Side-chain preferences of a minibinder against TerB

The starting design is a helical minibinder of 69 residues that lies with its first and third helices against a largely helical surface of the tellurite resistance protein TerB from Prevotellaceae. All structures and binding effects described here are computed, and none has been measured.

Starting design: MKLKLSPKDNYEVVEDKADEIYDLFENGSEEDIEDYEEQLIEAEKNPELKLIAMIVMFAFLFLRDLYNQ

Target, which may be a single domain of TerB: MQFNGLELSAIVKLAKAMVAVDGKVEKSELSVMALEMVKFGVNPDAGMDFWNLADALDFGHAIAVISAMNQEQKKYVTGYLATIMAADGEIADSEVTLWRLISTLANLPAMNIGEAITFWKNN

Predicted structure:
């Protein structure tokens, strides 16, 4: 699946929010965020410009970018965030609340957490 | 702090680096943090390590941003 630089930046913005939502960063969540970012087609040779651009986006802007994606792209975003949220085998209420908020605002596919993780593993 | 990278990009390697970076920001000096980043930048120049160095850089940049809030 292909994502452009603005789309990658929006994904980074939301991933950062998910990892930091309860003010405590777990190494499992950080590791999943960092390692699984490669699945979005991040090319080592293309540099890190999308990461810096994410700092310039606000949350509402990131949501608008995600909302404009096609359904398959949205499934990837949904799966990625669910996989981060479940990285250490525990899911905090604050993570579920943020995940539901993002899903509603960006009109993400109706996938429960298990379905989203299964999609991510298979794709 | 001396950065030691394996070309493997599995969860165990990344988690070990995440622990290192977390400790770096908790206990390290600004000079230690800058040196770690420079070592990552240098590691990205090595084709064998470029992918794992980029992944570890994602974790580093995230924690830097968190600690600068």
């Amino acid at each position: 699946m292909q994502f452009n630089g603005l789309e990658l930046s929006a994904i980074v913005k939301l991933a950062k929010a998910m990892v930091a939502v309860d003010g405590k960063v777990e190494k499992s969540e950080l590791s999943v965020m960092a390692l699984e970012m490669v699945k979005f087609g991040v090319n080592p040779d293309a540099g890190m410009d999308f990461w810096n651009l994410a700092d310039a986006l606000d949350f509402g802007h990131a949501i608008a970018v995600i909302s404009a994606m096609n359904q398959e792209q949205k499934k990837y975003v949904t799966g990625y965030l669910a996989t981060i949220m479940a990285a250490d085998g525990e899911i905090a209420d604050s993570e579920v609340t943020l995940w539901r908020l993002i899903s509603t605002l960006a009109n993400l596919p109706a996938m429960n957490i298990g379905e989203a993780i299964t999609f991510w593993k298979n794709n | 702090m001396k950065l030691k990278l394996s070309p493997k990009d599995n969860y165990e390697v990344v988690e070990d680096k995440a622990d290192e970076i977390y400790d770096l920001f908790e206990n390290g000096s600004e000079e230690d943090i800058e040196d770690y980043e420079e070592q990552l930048i240098e590691a990205e120049k090595n084709p064998e390590l470029k992918l794992i160095a980029m992944i570890v850089m994602f974790a580093f940049l995230f924690l830097r941003d968190l600690y600068n809030q």

Helix 3 supplies most of the interface. Its M54, I55, F58, A59, L61, F62, L63 and L66 cover a mostly nonpolar surface that includes target V25, L30, A34, M37, P44 and W51, while Y11 and V14 of helix 1 lie against target S31, V32 and L35. Salt bridges join binder D19, K50 and D65 to target K27, D45 and K16, respectively. Each round mutates the binder and compares the result with the parent sequence, meaning the best design up to that point.

In the first round, D65->E leaves computed binding about the same. Glutamate reaches one methylene further than aspartate, but it forms the same salt bridge with target K16 and remains close to the like charge of target D55. The balance of attraction and repulsion seems unaltered, and the parent sequence keeps D65.

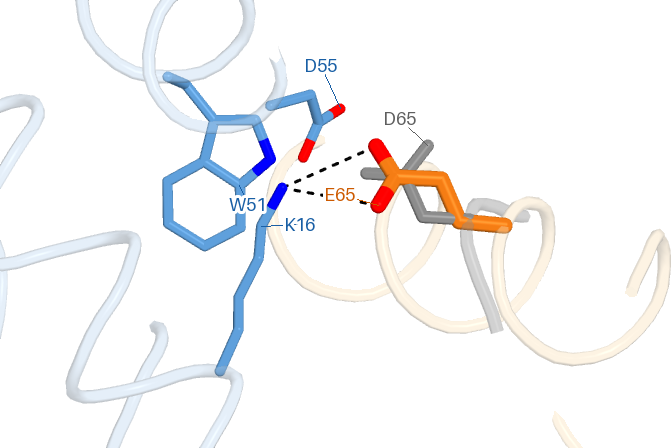
D65->E with target K16, W51 and D55, showing the old side chain in gray, the new one in orange and the target residues in blue. Each close-up shows one of several predicted models, with close polar atoms joined by dashes; the description keeps to bonds found in a majority of the models.

The L63->Y variant is predicted to bind about as well as the parent sequence. Tyrosine rests on target L30 just as leucine does, and its hydroxyl finds no partner on the target. The ring apparently adds little, so L63 stays.

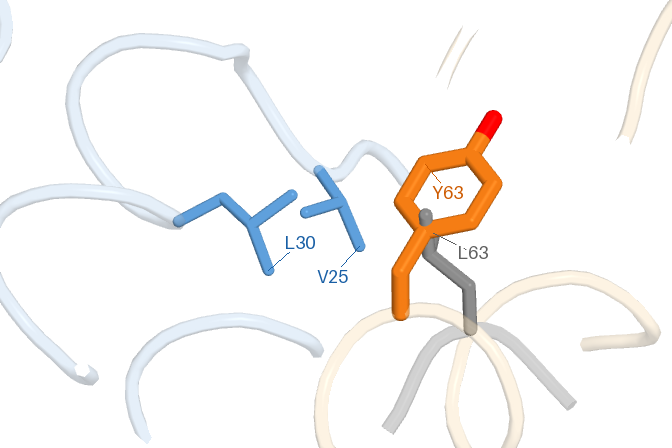
L63->Y beside target V25 and L30.

With F58->I, computed binding goes up, and the variant becomes the parent sequence. Phenylalanine contacts target A34, M37, M48, F50 and W51, whereas isoleucine retains only A34, M37 and W51. Nearby, binder M54 gains a contact with target N43. The contacts alone do not explain the improvement, although a smaller aliphatic side chain may let helix 3 settle more comfortably than a rigid ring allows.

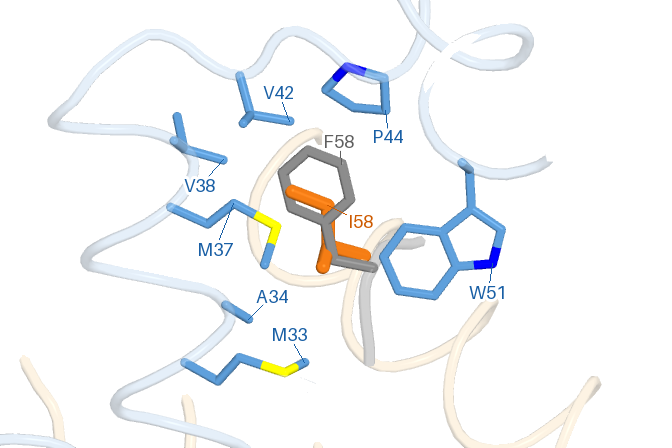
F58->I among target M33, A34, M37, V38, V42, P44 and W51.

L63->M makes no appreciable difference to predicted binding and is not kept. The flexible methionine touches target V25 as well as L30, but contacts shift along helix 1, where binder Y11 loses its hydrogen bond to target E36. Since leucine, tyrosine and methionine all fare alike, position 63 appears tolerant of side chains that can cover target L30.

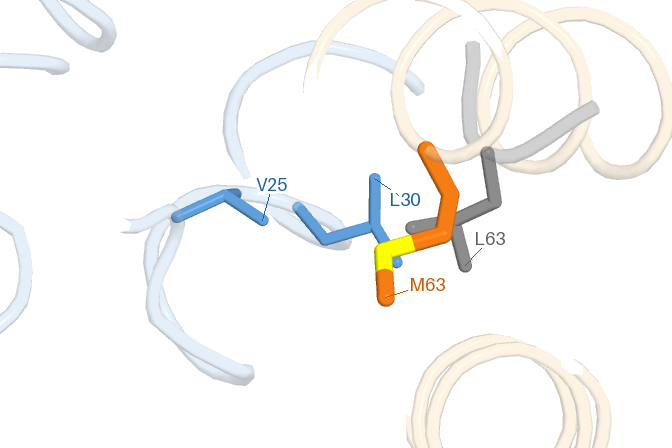
L63->M next to target V25 and L30.

The next round, D19->H, gives a poorer predicted binder. Histidine still lies against target K27 and forms a hydrogen bond with it, but the salt bridge made by aspartate is gone. A mostly neutral imidazole is probably a weak substitute for a carboxylate beside this lysine, and the parent sequence retains D19.

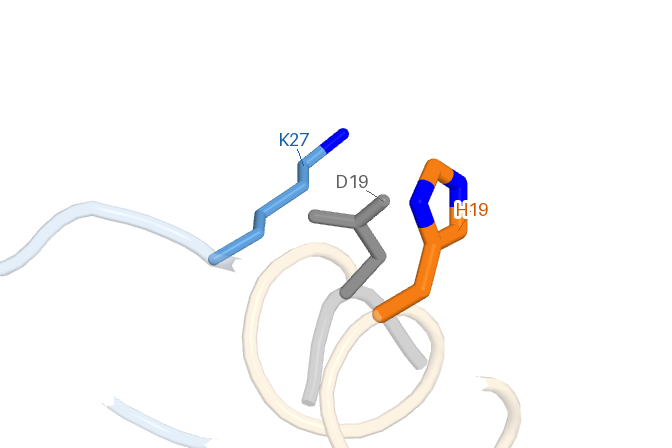
D19->H opposite target K27.

A18->V is predicted to bind better and is carried forward. Alanine only grazes target K27, L30 and S31, while valine makes proper contact with each of them, and binder L51 also comes to touch target V38. The added methyl groups likely fill a gap between helix 1 and the target, burying nonpolar surface with a side chain that has little flexibility to lose.

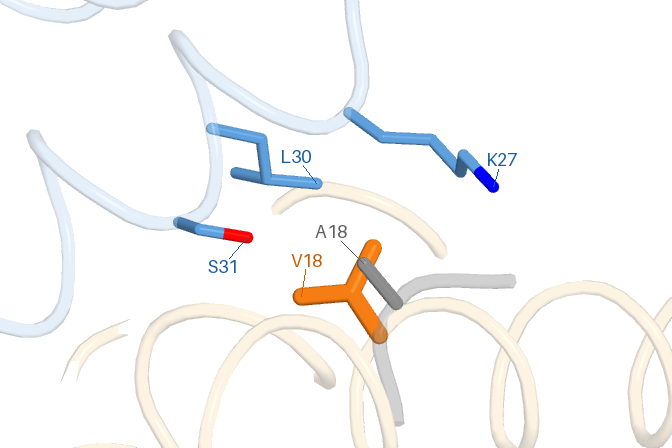
A18->V with target K27, L30 and S31.

L66->W yields a better predicted binder, which becomes the new parent sequence. Leucine reaches only target V25. The broad indole extends along the target loop of G23, K24 and V25 and onto the neighboring A20, and binder Y22 gains a contact with target V25 too. Because glycine leaves the backbone accessible, this loop plausibly offers a good resting place for a large, flat ring.

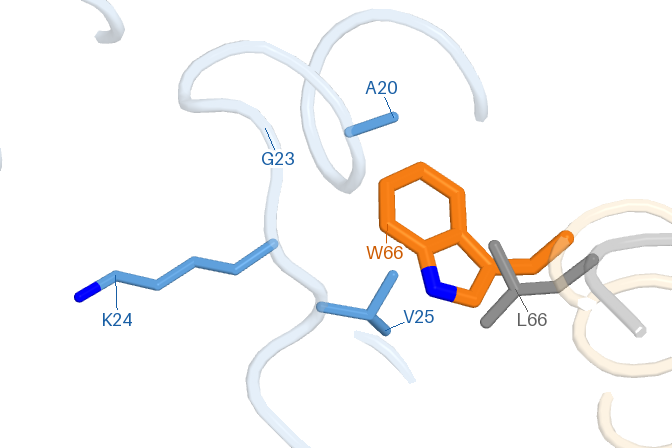
L66->W alongside target A20, G23, K24 and V25.

With F62->L, computed binding goes down sharply, so F62 is retained. Phenylalanine sits among target K16, V19, V25, L30, M33 and W51. Leucine keeps the contacts with K16, V19 and L30 but no longer reaches V25, M33 or W51. Both side chains are hydrophobic, which suggests that this pocket needs the size and shape of an aromatic ring to span it.

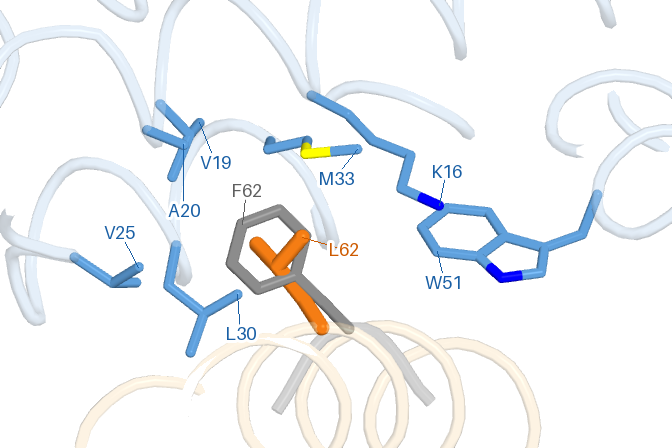
F62->L among target K16, V19, A20, V25, L30, M33 and W51.

The A59->Y variant is predicted to bind worse and is set aside. Alanine touches only target L30, whereas tyrosine also meets S31 and A34 and forms a hydrogen bond with S31. However, binder Y11 and V14 both lose contact with that serine, and Y11 also leaves target V32. The bulky ring may be gaining its contacts by displacing helix 1, a cost that even a new salt bridge between binder D16 and target K27 does not appear to repay.

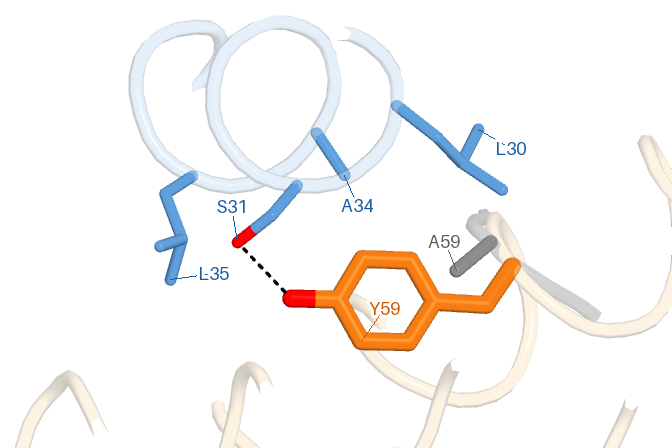
A59->Y with target L30, S31, A34 and L35.

Computed binding holds steady with I58->L, and the parent sequence keeps isoleucine. Leucine preserves the contacts with target M37 and W51 and trades A34 for M48, consistent with a site that accepts either medium-sized aliphatic residue. The salt bridge between binder D65 and target K16 also disappears, hinting that this pair is not decisive.

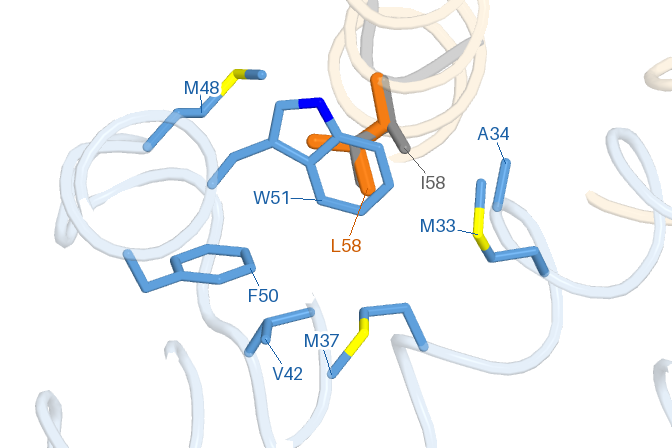
I58->L amid target M33, A34, M37, V42, M48, F50 and W51.

The double mutation Y11->R + E44->M is predicted to bind better, and both changes enter the parent sequence. Before this round, binder Y11 forms a hydrogen bond with target S28 and lies against S31 and V32. Arginine keeps the V32 contact and donates a hydrogen bond to the backbone of target A87. On helix 2, binder E44 has no stable contact with the target, while methionine reaches target M48 and extends the nonpolar interface. Binder I58 also picks up target M33 and F50. Either mutation, or the two together, could account for the gain.

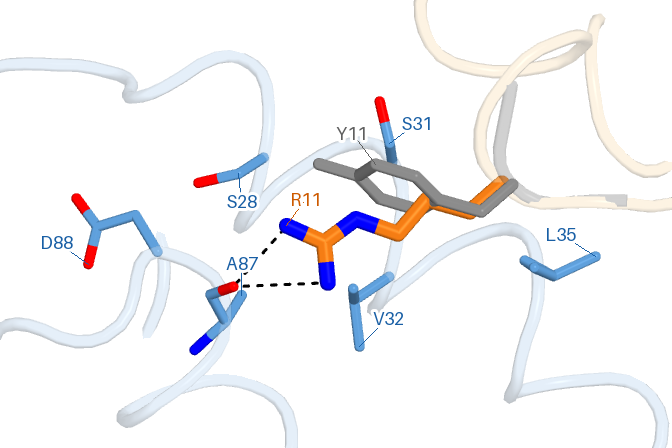
Y11->R with target S28, S31, V32, L35, A87 and D88.

L51->I is neither a better nor a poorer predicted binder. Leucine contacts target V38, and isoleucine contacts target P44 instead. One nonpolar contact seems simply to replace another, and binder L51 remains.

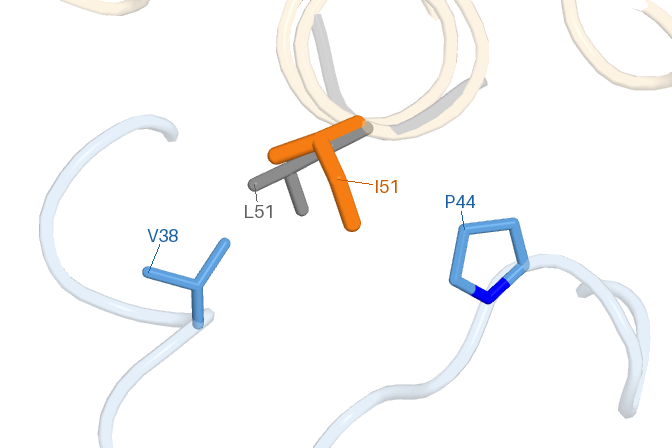
L51->I near target V38 and P44.

After A59->I, predicted binding is essentially unchanged, and alanine stays. Isoleucine adds target A34 to the existing L30 contact, but binder V14 loses target L35 and binder I58 loses target M33. Taken with the tyrosine variant, this suggests that position 59 has room for moderate bulk, though what it gains comes at the expense of its neighbors.

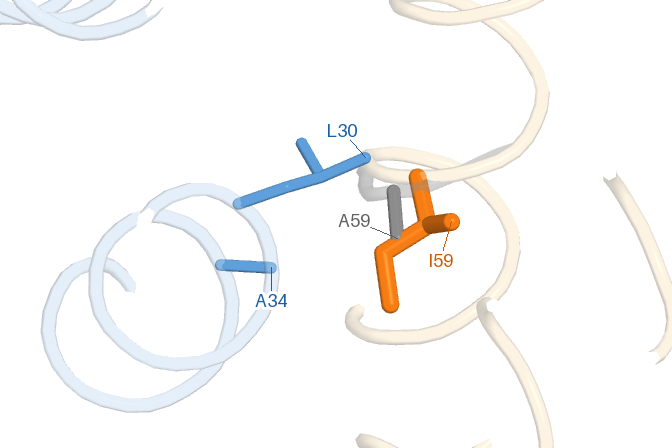
A59->I beside target L30 and A34.

R11->L leaves computed binding level with that of the parent sequence, which keeps R11. Leucine gives up the hydrogen bond to target A87 and lies against target S31 and V32, while binder E15 gains a hydrogen bond to target S28. The bond made by arginine therefore looks dispensable. The earlier paired gain may owe something to binder M44, but it could also reflect the removal of tyrosine, and this round does not separate the two.

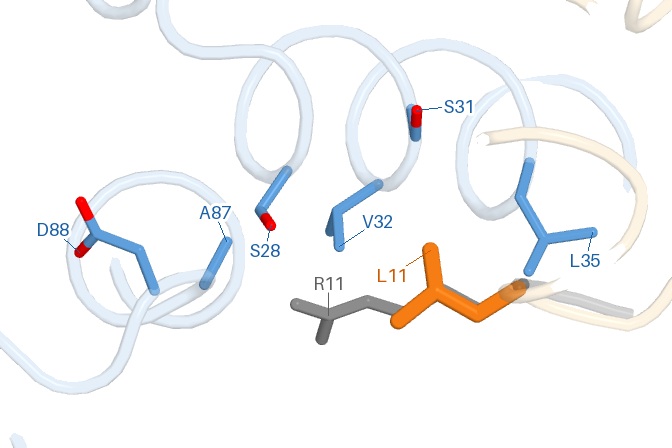
R11->L with target S28, S31, V32, L35, A87 and D88.

K50->Y produces a poorer predicted binder and is not carried forward. Tyrosine maintains the contact with target P44 but cannot replace the salt bridge from lysine to target D45. As at binder position 19, the likely cause is the loss of a complementary charge, even though the side chain still touches the target.

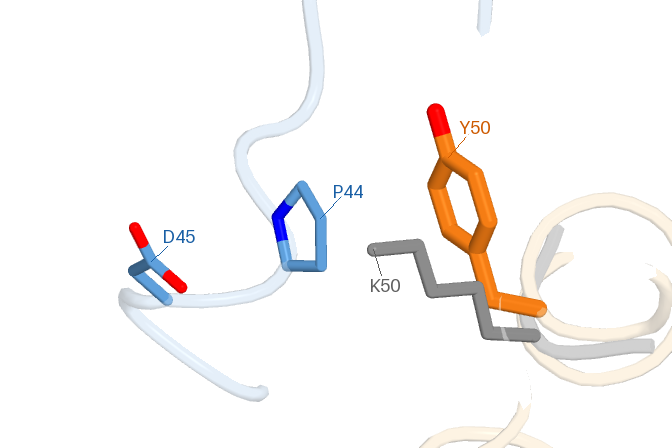
K50->Y next to target P44 and D45.

The F62->Y variant is predicted to bind much like the parent sequence, so phenylalanine stays. Tyrosine preserves the contacts with target K16, V19, V25, L30, M33 and W51 and adds a hydrogen bond to the backbone of K16. That bond may only offset the cost of taking the hydroxyl out of water. The contrast with leucine supports the inference that the aromatic ring is what matters here.

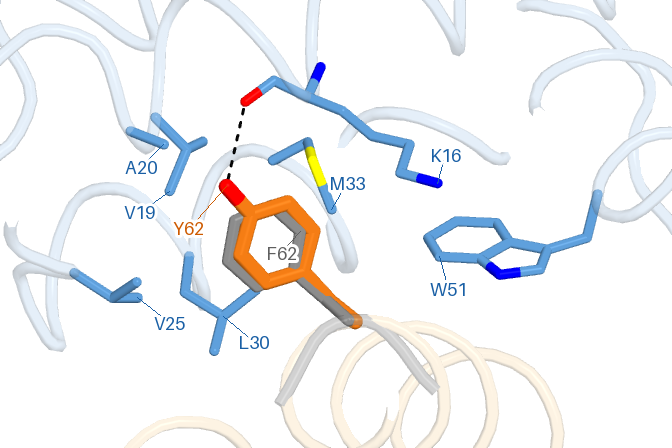
F62->Y among target K16, V19, A20, V25, L30, M33 and W51.

The best design of the series carries F58->I + A18->V + L66->W + Y11->R + E44->M. It is predicted to bind far better than the starting design, and its interface is modelled with confidence.

Its sequence is: MKLKLSPKDNREVVEDKVDEIYDLFENGSEEDIEDYEEQLIEAMKNPELKLIAMIVMIAFLFLRDWYNQ

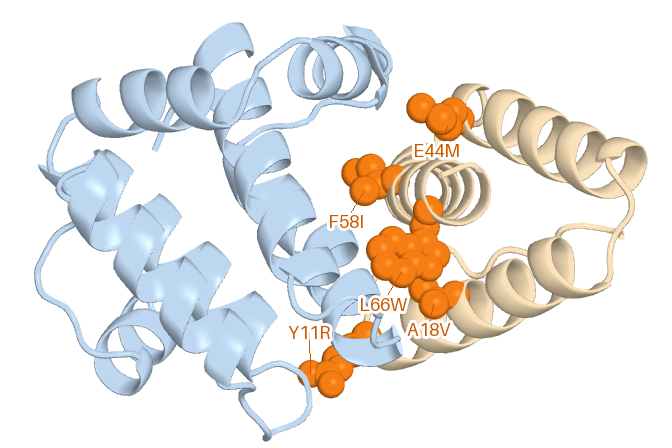
The whole final complex, with the target in pale blue, the binder in pale orange and the side chains that differ from the start as orange spheres.

Overall, the predictions favor a binder whose third helix presents a hydrophobic face with side chains sized to each site. Position 62 calls for an aromatic ring, phenylalanine or tyrosine, in the pocket lined by target V19, V25, L30, M33 and W51. Position 58 does best with isoleucine or leucine, and position 66 with tryptophan along the target loop from G23 to V25. On helix 1, valine at position 18 suits the space beside target L30 and S31. Binder M54 and I55 also belong to the nonpolar face, although no mutation tests them.

Around this core, the predictions favor an acidic residue at binder position 19 facing target K27 and a basic one at position 50 facing target D45. Methionine at position 44 is favored in combination with arginine or leucine at position 11, and positions 51, 63 and 65 tolerate the substitutions tried. The changes to avoid are shrinking position 62 to leucine, placing a bulky ring at 58 or 59, and exchanging the charge at 19 or 50 for a neutral contact.